# Binding a strand in a DUF4864 domain-containing protein

An exposed β-strand poses two chemical problems at once: its backbone needs hydrogen-bond partners, and its greasy side chains need cover from water. Here the strand is rich in leucine and has charged neighbours. It belongs to a DUF4864 domain-containing protein from Symbiodinium, and the binder is a 78-residue miniprotein. All structures and binding outcomes below are computed, not measured.

Target sequence: MVRRSRSLNAAAALLLASSTFFASSWRRCFALVDWRAAHPEEGRSAMEVVELQLRALQENDMATSEGIAKTFEFASPSNQAATGPVERFAEMIYLGYPILLNSKQFTLLSALKLAENEYAIRVEVEGTWAGKQIFVWLLSNTGDGTGWRTNSVMPDGAE

Starting binder: MVEVDLSKYVEPGEITKEKFAEFGIAAVDYIHKKFGLNLLDAEVKFLTISFNAGDKSEEVEKAIEEKFKEYVEKLRNQ

A model of the two together, with the target as the first chain:
């Protein structure tokens, strides 16, 4: 994503995103659709890992829960230990965070590098039926060769 | 890229790295709400926040400083 260094208001940011990226956001959407083949590895940015998970959840097949399973695959080992096995994780998503599933759209609102190996990324998700919710993805990269992993996802305002 | 040094608003030991990171997350949220800006390239180092807000960088810097002063005053009044 190419970022303009100029001062932005909401209208200018939308114009940059829509006018500059129309063809490239088409190509970016194709790259993100490849989430089924993606696995934890070096080379992706923290934002790319978040976008991949959001797309996987957006395209989740209820019969297989394949998108949820992909999201769990990118969870850090400690997150997996706390929320696993994957069947339990899926139940948690279906019951507690269904807005993430088959969402209408999502937008990254901020990406804040907290340390060389830690990121906080805020995302707005618009649900298929109505409503928007902001979530904070916390990620770490321990240098074990698996790249950025998700330590937690919390609704904004949950403390 | 602008760096905002916030160390001048606190005494040594008055704020932890963890509390400052929490401030950083809240500050980026505040900037989005106040200016409509999506800061996709921001960084926290202890007592320093870096970002690029283009023509609004000066305004954003001042807003972050004001927000941090408020945060420190709340810490001191607990």
């Amino acid at each position: 994503m190419v970022r303009r260094s100029r001062s932005l208001n909401a209208a200018a940011a939308l114009l940059l995103a829509s006018s500059t990226f129309f063809a490239s956001s088409w190509r970016r959407c194709f790259a993100l659709v490849d989430w089924r083949a993606a696995h934890p590895e070096e080379g992706r940015s923290a934002m790319e890992v978040v976008e991949l998970q959001l797309r996987a959840l957006q395209e989740n097949d209820m019969a297989t829960s394949e998108g949820i399973a992909k999201t769990f695959e990118f969870a850090s080992p400690s997150n997996q230990a706390a929320t696993g096995p994957v069947e339990r994780f899926a139940e948690m998503i279906y019951l507690g965070y269904p807005i993430l599933l088959n969402s209408k759209q999502f937008t990254l609102l901020s990406a804040l590098k907290l340390a060389e190996n830690e990121y906080a990324i805020r995302v707005e998700v618009e649900g298929t039926w109505a409503g928007k919710q902001i979530f904070v993805w916390l990620l770490s990269n321990t240098g074990d060769g698996t790249g950025w992993r998700t330590n937690s996802v919390m609704p904004d305002g949950a403390e | 890229m602008v760096e905002v040094d916030l160390s001048k608003y606190v005494e040594p030991g008055e704020i932890t790295k963890e509390k400052f990171a929490e401030f950083g997350i809240a500050a980026v949220d505040y900037i989005h709400k106040k200016f409509g800006l999506n800061l996709l390239d921001a960084e926290v180092k202890f007592l320093t926040i870096s970002f690029n807000a283009g023509d609004k960088s000066e305004e954003v810097e001042k807003a972050i400083e004001e927000k941090f002063k408020e945060y420190v005053e709340k810490l001191r009044n607990q």

The binder's second strand pairs with the target, A42 making backbone hydrogen bonds to target A111 and K113, and V44 to target K113. In the preceding loop, L39 bonds to target A111 and L40 rests against target M47, L108 and S110. From the first helix, I25, V28 and H32 cover target L114, L112 and L109 respectively, while D29 forms a salt bridge with target R122.

Each round mutates the template, the best design so far. Residues belong to the binder unless marked as the target's.

## Round 1

Is F35H/G36E/L37W/L39E a better binder than the template?

Prediction: No, far worse. No reliable binding mode emerges. L39 bonds to target A111 through its backbone, L37 grazes target L109, and F35 and G36 have no steady contact. Adding charge and bulk while removing a flexible glycine may distort the loop leading into the paired strand.

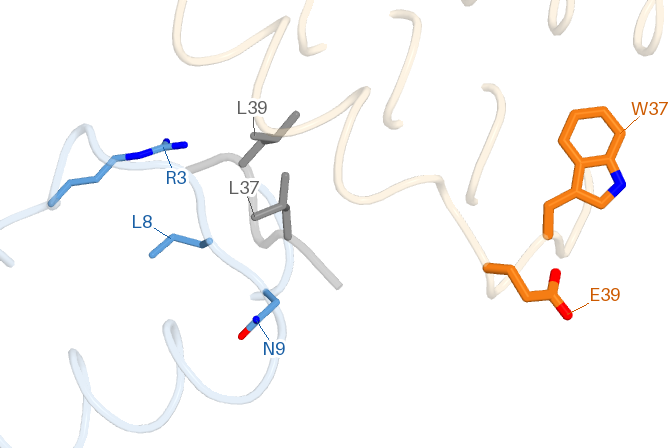
L39E and L37W on the template's pose near target R3, L8 and N9, with old side chains gray, new ones orange and target residues blue. These views use one predicted model apiece and draw its polar contacts as dashes; a bond that most other predictions lack is treated as absent in the text.

## Round 2

Is L37F/A42R/N52Y bad news for binding?

Prediction: Yes, very bad news. The model cannot place this variant with confidence. A42 lies in the paired strand, where a long, charged arginine may suit the leucine-rich surroundings poorly. The aromatics at 37 and 52, positions with little or no target contact, could also contribute.

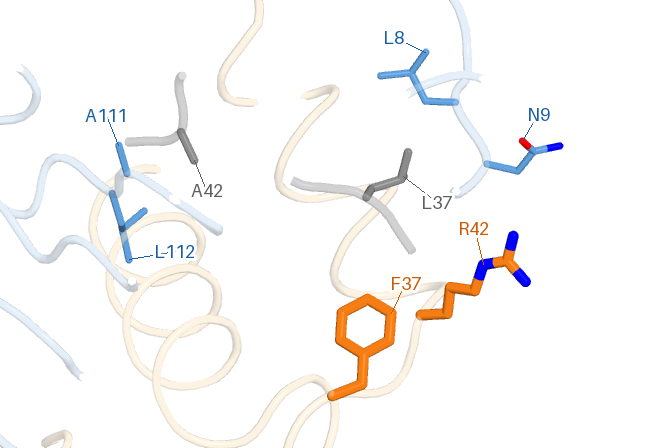
A42R and L37F on the template's pose, with target L8, N9, A111 and L112.

## Round 3

Does L37I/N38L/N52I gain or lose affinity?

Prediction: Neither; it is comparable, and the template stays. L38 lies against target L109 as N38 did, and neither new isoleucine makes steady contact. The binder shifts, gaining a salt bridge from K33 to target D156 but losing L40's contact with target M47. These changes may offset each other.

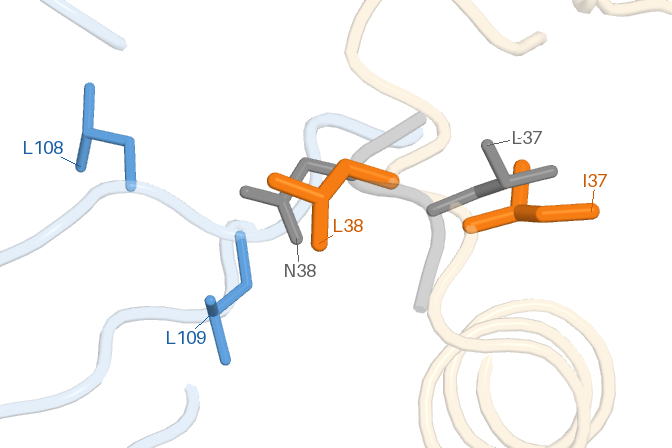
N38L and L37I beside target L108 and L109, with the old binder laid onto the new pose.

## Round 4

Does I25G/A42G/N52E bind better?

Prediction: No, much worse. The binding geometry becomes uncertain. Glycine removes the I25 side chain that covers target L114 and A120. It also favors neither helix nor strand, so both glycines may loosen the binding surface. N52 has no steady contact to lose.

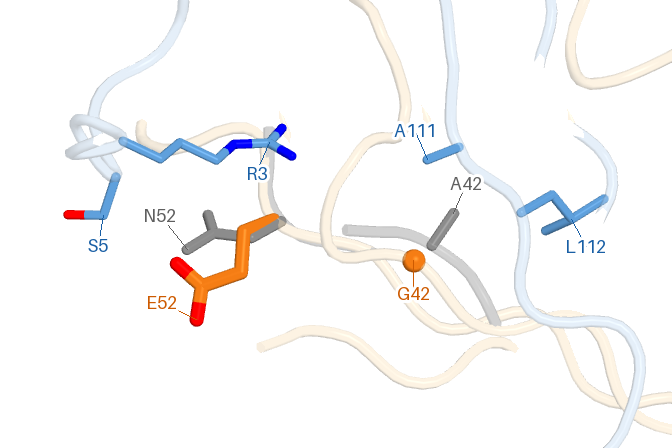
A42G and N52E on the template's pose, with target R3, S5, A111 and L112.

## Round 5

Does K19N/L39I/E61K harm binding?

Prediction: No, it improves binding and becomes the template. I39 keeps the backbone hydrogen bond to target A111 and adds one to target L109. L40 now also touches target A111, and A42 reaches target L112. Isoleucine's β-branched side chain favors an extended backbone, which may lengthen the pairing. Positions 19 and 61 stay off the interface, though their effects are not separated from that of L39I.

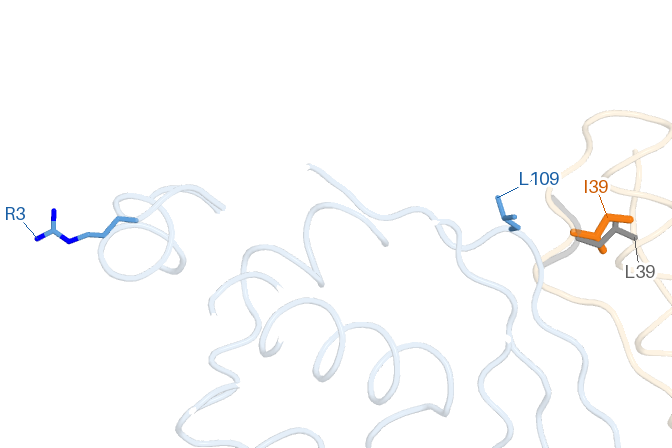
L39I with target R3 and L109.

## Round 6

Does N38K/I39E/V44L lose or gain affinity?

Prediction: It loses affinity. E39 forms a salt bridge with target R27 but gives up the backbone bonds to target L109 and A111. K38 only brushes target L108 and L109, L40 loses target S110 and A111, and A42 loses target L112. L44 keeps valine's contacts, which suggests that the trouble lies in the loop, where the new ion pair seems a poor trade for backbone pairing.

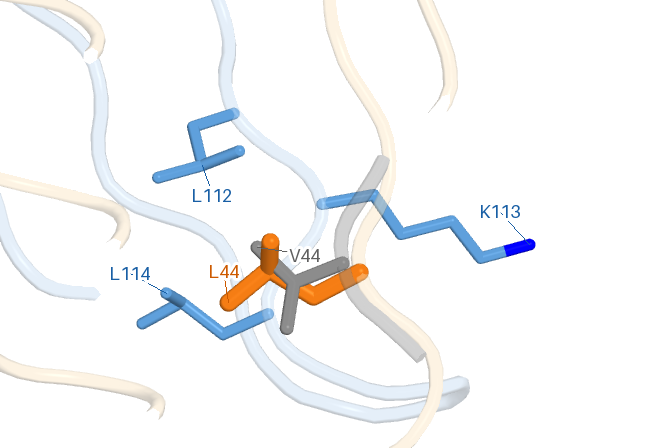
V44L with target L112, K113 and L114.

## Round 7

Is I25V/V28A/A42F/F46T the better binder?

Prediction: Yes, better, and it becomes the template. F42 retains the backbone bonds to target A111 and K113 and lays its ring against target S110 and L112. The smaller V25 keeps target L114 but loses target A120, and A28 still touches target L112. V44 loses target L112, while position 46 remains out of contact. The trimmed helix may make room for the ring, although no mutation here is tested alone.

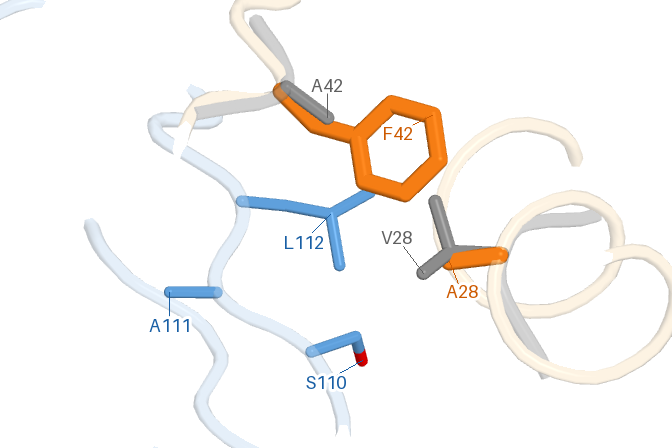
A42F and V28A with target S110, A111 and L112.

## Round 8

Is D41E/E65K/K69E bad news for binding?

Prediction: Yes, severely so. No dependable complex is found. D41 only skims target A111, and E65 and K69 sit in the second helix without steady target contact. The contacts do not explain this loss.

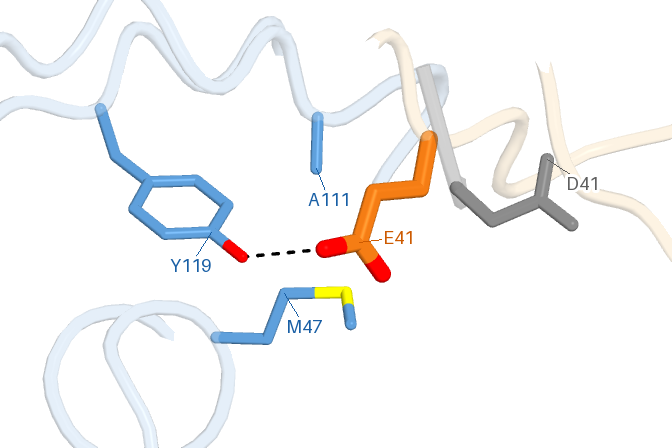
D41E with target M47, A111 and Y119.

## Round 9

Which way does A28T/I39L/V44F move affinity?

Prediction: Sharply down. The binder shifts, and T28 meets target L109 and S110 instead of L112. L39 rests against target M47, L108 and S110 but loses the backbone bond to target A111, while F44 keeps valine's contacts. K17 gains target L114 and a salt bridge to target E118, and F20 reaches target L112, but D29 loses its bridge to target R122. Threonine's extra bulk may displace a helix now fitted around F42.

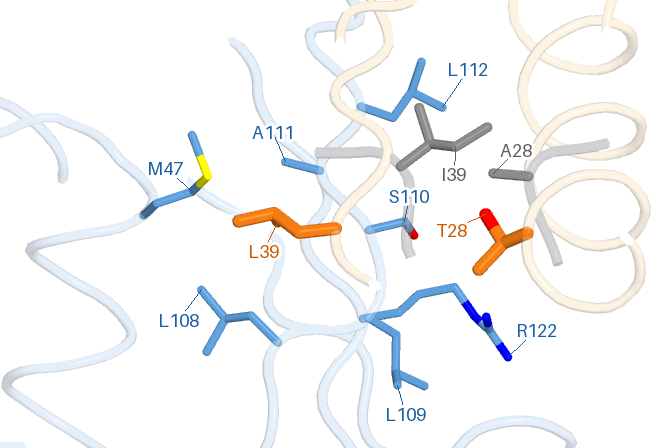
I39L and A28T with target M47, L108 through L112, and R122.

## Round 10

Does G24S/L37K/F42P/V44D improve on the template?

Prediction: No, it is far worse. Its position on the target is unresolved. Proline removes the ring covering target S110 and L112 and lacks the backbone NH used in strand pairing. Aspartate puts charge where V44 covers target L114. Either could outweigh the changes at G24 and L37, which touch the target only lightly.

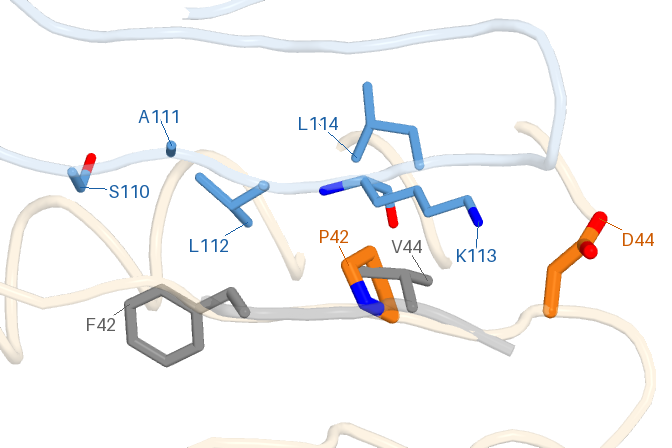
F42P and V44D on the template's pose, with target S110 through L114.

## Round 11

Is A21V/D29W/N38I harmful to binding?

Prediction: Yes, very. The model settles on no convincing arrangement. Tryptophan cannot replace D29's salt bridge to target R122, even though it removes a like charge near target D156. Branched side chains also replace A21, which grazes target L114, and N38, which lies against target L109, so the cause remains open.

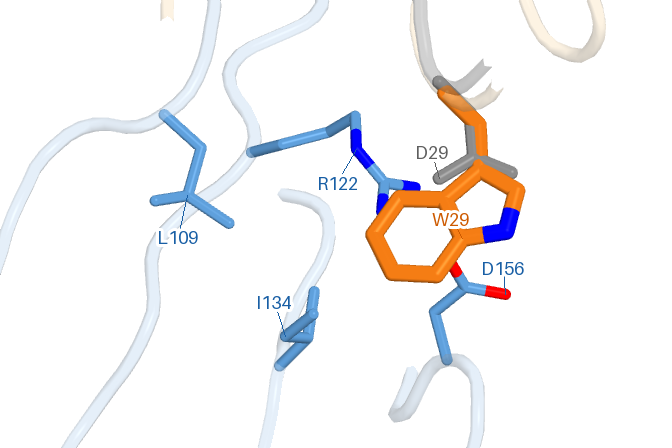
D29W on the template's pose, with target L109, R122, I134 and D156.

## Round 12

Does A21S/V25E/D41I gain or lose affinity?

Prediction: It loses heavily. E25 lies against target R122 instead of covering target L114. A28 loses target L112, and D29 keeps its salt bridge but no longer nestles against target R122. S21 and I41 make only glancing contacts. N38 reaches target T107 and L40 gains a backbone bond to target A111, but these apparently cannot offset the helix's lost hydrophobic contacts.

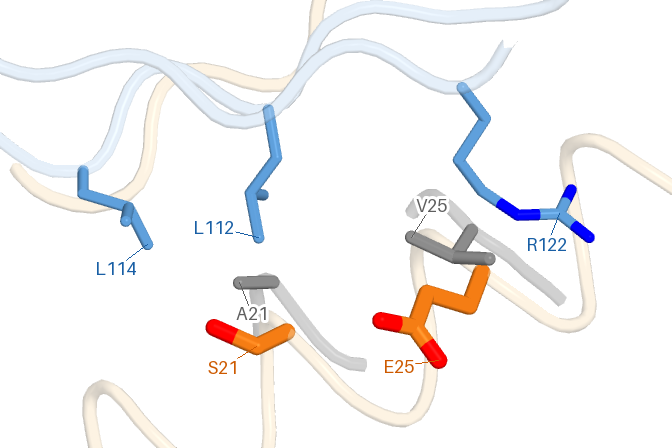
V25E and A21S with target L112, L114 and R122, the old binder laid onto the new pose.

## Round 13

Is A21S/V25A/L37S/L40A a stronger binder?

Prediction: No, far weaker. No trustworthy docking results. V25A cuts back the cover on target L114, and L40A shortens the side chain spanning target M47, L108, S110 and A111. With serines at the lightly touching positions 21 and 37 too, the variant probably buries too little nonpolar surface.

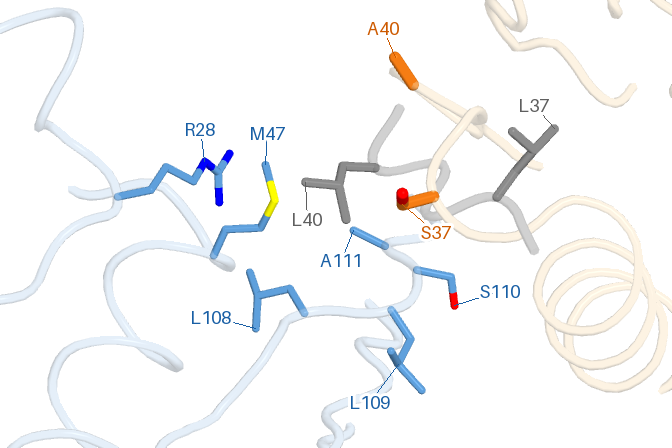
L40A and L37S on the template's pose, with target R28, M47 and L108 through A111.

## Round 14

Is E14Q/A21I/V44Y/K74S bad news?

Prediction: Yes, binding is much worse. The modelled complex is unreliable. A21 and V44 both border target L114, so enlarging them together may crowd it. E14 and K74 have no steady target contact.

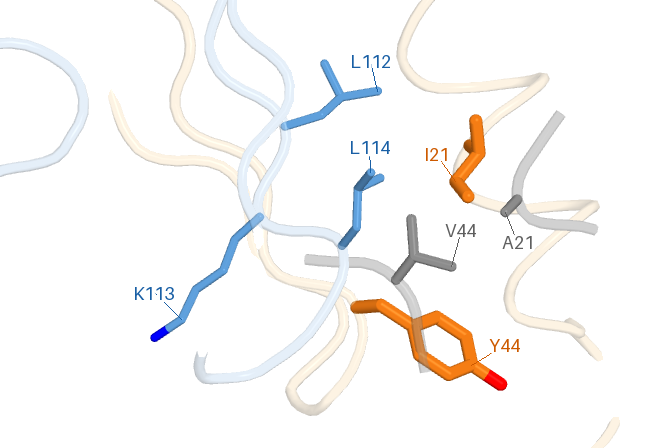
V44Y and A21I with target L112, K113 and L114.

## Round 15

What does A21L/N38Q/L40K/V44D do to affinity?

Prediction: It lowers it greatly. No clear bound state appears. Charges replace L40, beside target M47 and L108, and V44, beside target L114. Taking charged groups out of water to meet these nonpolar residues is probably costly. The longer side chains at 21 and 38 may add strain.

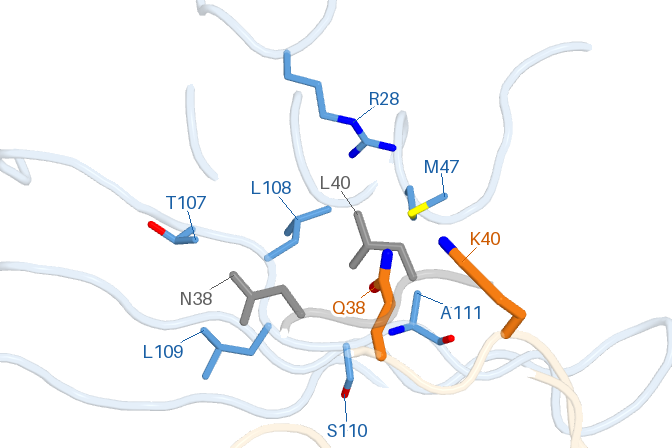
L40K and N38Q on the template's pose, with target R28, M47 and T107 through A111.

## Round 16

Does L37Y/L40F/F42Y/V44P make a better binder?

Prediction: No, a far worse one. The interface cannot be modelled with confidence. Proline at 44 may disrupt backbone pairing with target K113. Rings at 37 and 40 add bulk to the loop, and Y42 brings a hydroxyl to the contact with target S110 and L112.

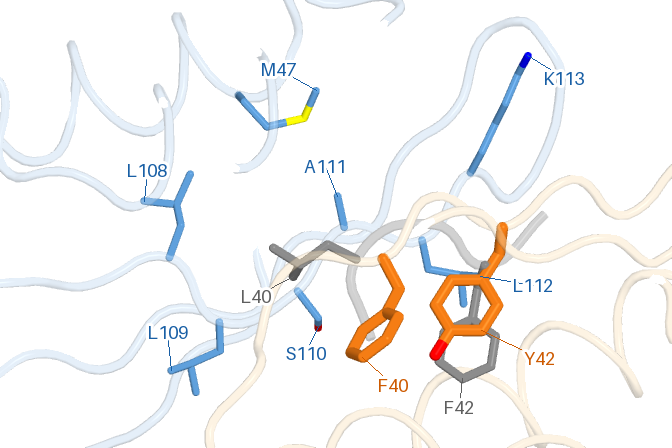
L40F and F42Y with target M47 and L108 through K113.

## Round 17

Does G24R/V25A/I39F/F42Y hurt binding?

Prediction: Yes, greatly. How it would sit on the target is unclear. Arginine replaces a glycine close to target L112, alanine offers target L114 less cover, and F39 lacks the β-branching that may support pairing with target L109 and A111. Both F42Y variants fare badly, but their other mutations leave the hydroxyl's role uncertain.

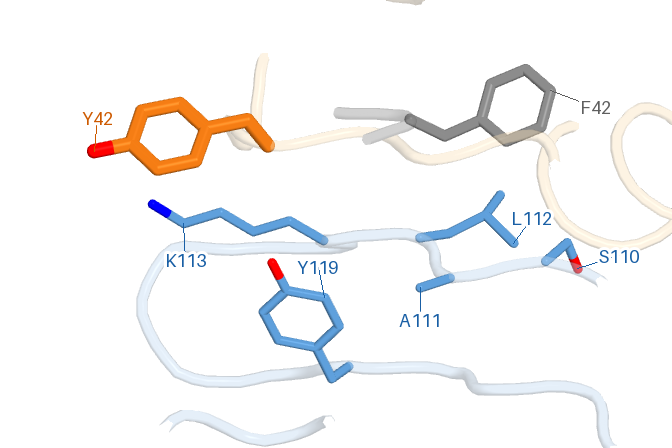
F42Y on the template's pose, with target S110 through K113 and Y119.

## What the target wants

The best design comes from round 7 and carries K19N/I25V/V28A/L39I/A42F/F46T/E61K. It is predicted to bind better than the start, with a confidently modelled interface.

Final binder: MVEVDLSKYVEPGEITKENFAEFGVAAADYIHKKFGLNILDFEVKTLTISFNAGDKSEEVKKAIEEKFKEYVEKLRNQ

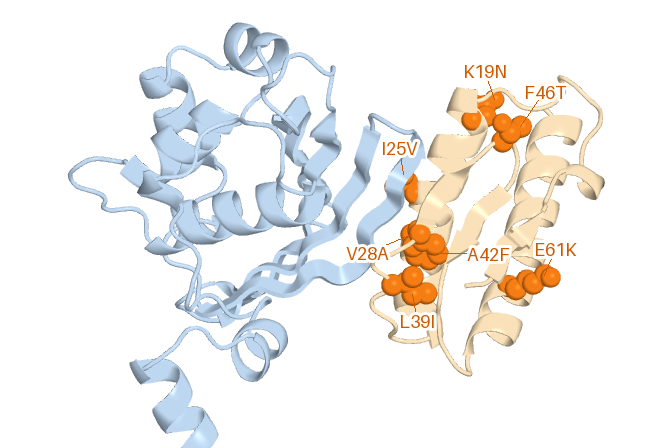
The final complex, with the target pale blue, the binder pale orange and side chains that differ from the start as orange spheres.

The predictions favor backbone pairing from binder positions 39, 42 and 44 to target L109, A111 and K113, with nonpolar side chains around it. The preferred set is isoleucine at 39, leucine at 40 against target M47 and L108, phenylalanine at 42 over target L112, and valine at 44 beside target L114.

On the helix, they favor V25 against target L114, a small A28 alongside the large F42, and an acidic D29 facing target R122. H32 and N38 cover target L109.

They disfavor charge at 25, 39, 40, 42 and 44, proline or glycine in the paired strand, extra bulk at 21 and 24, and cutting 25 or 40 down to alanine. Because every round combines mutations, these preferences are inferences from groups of changes.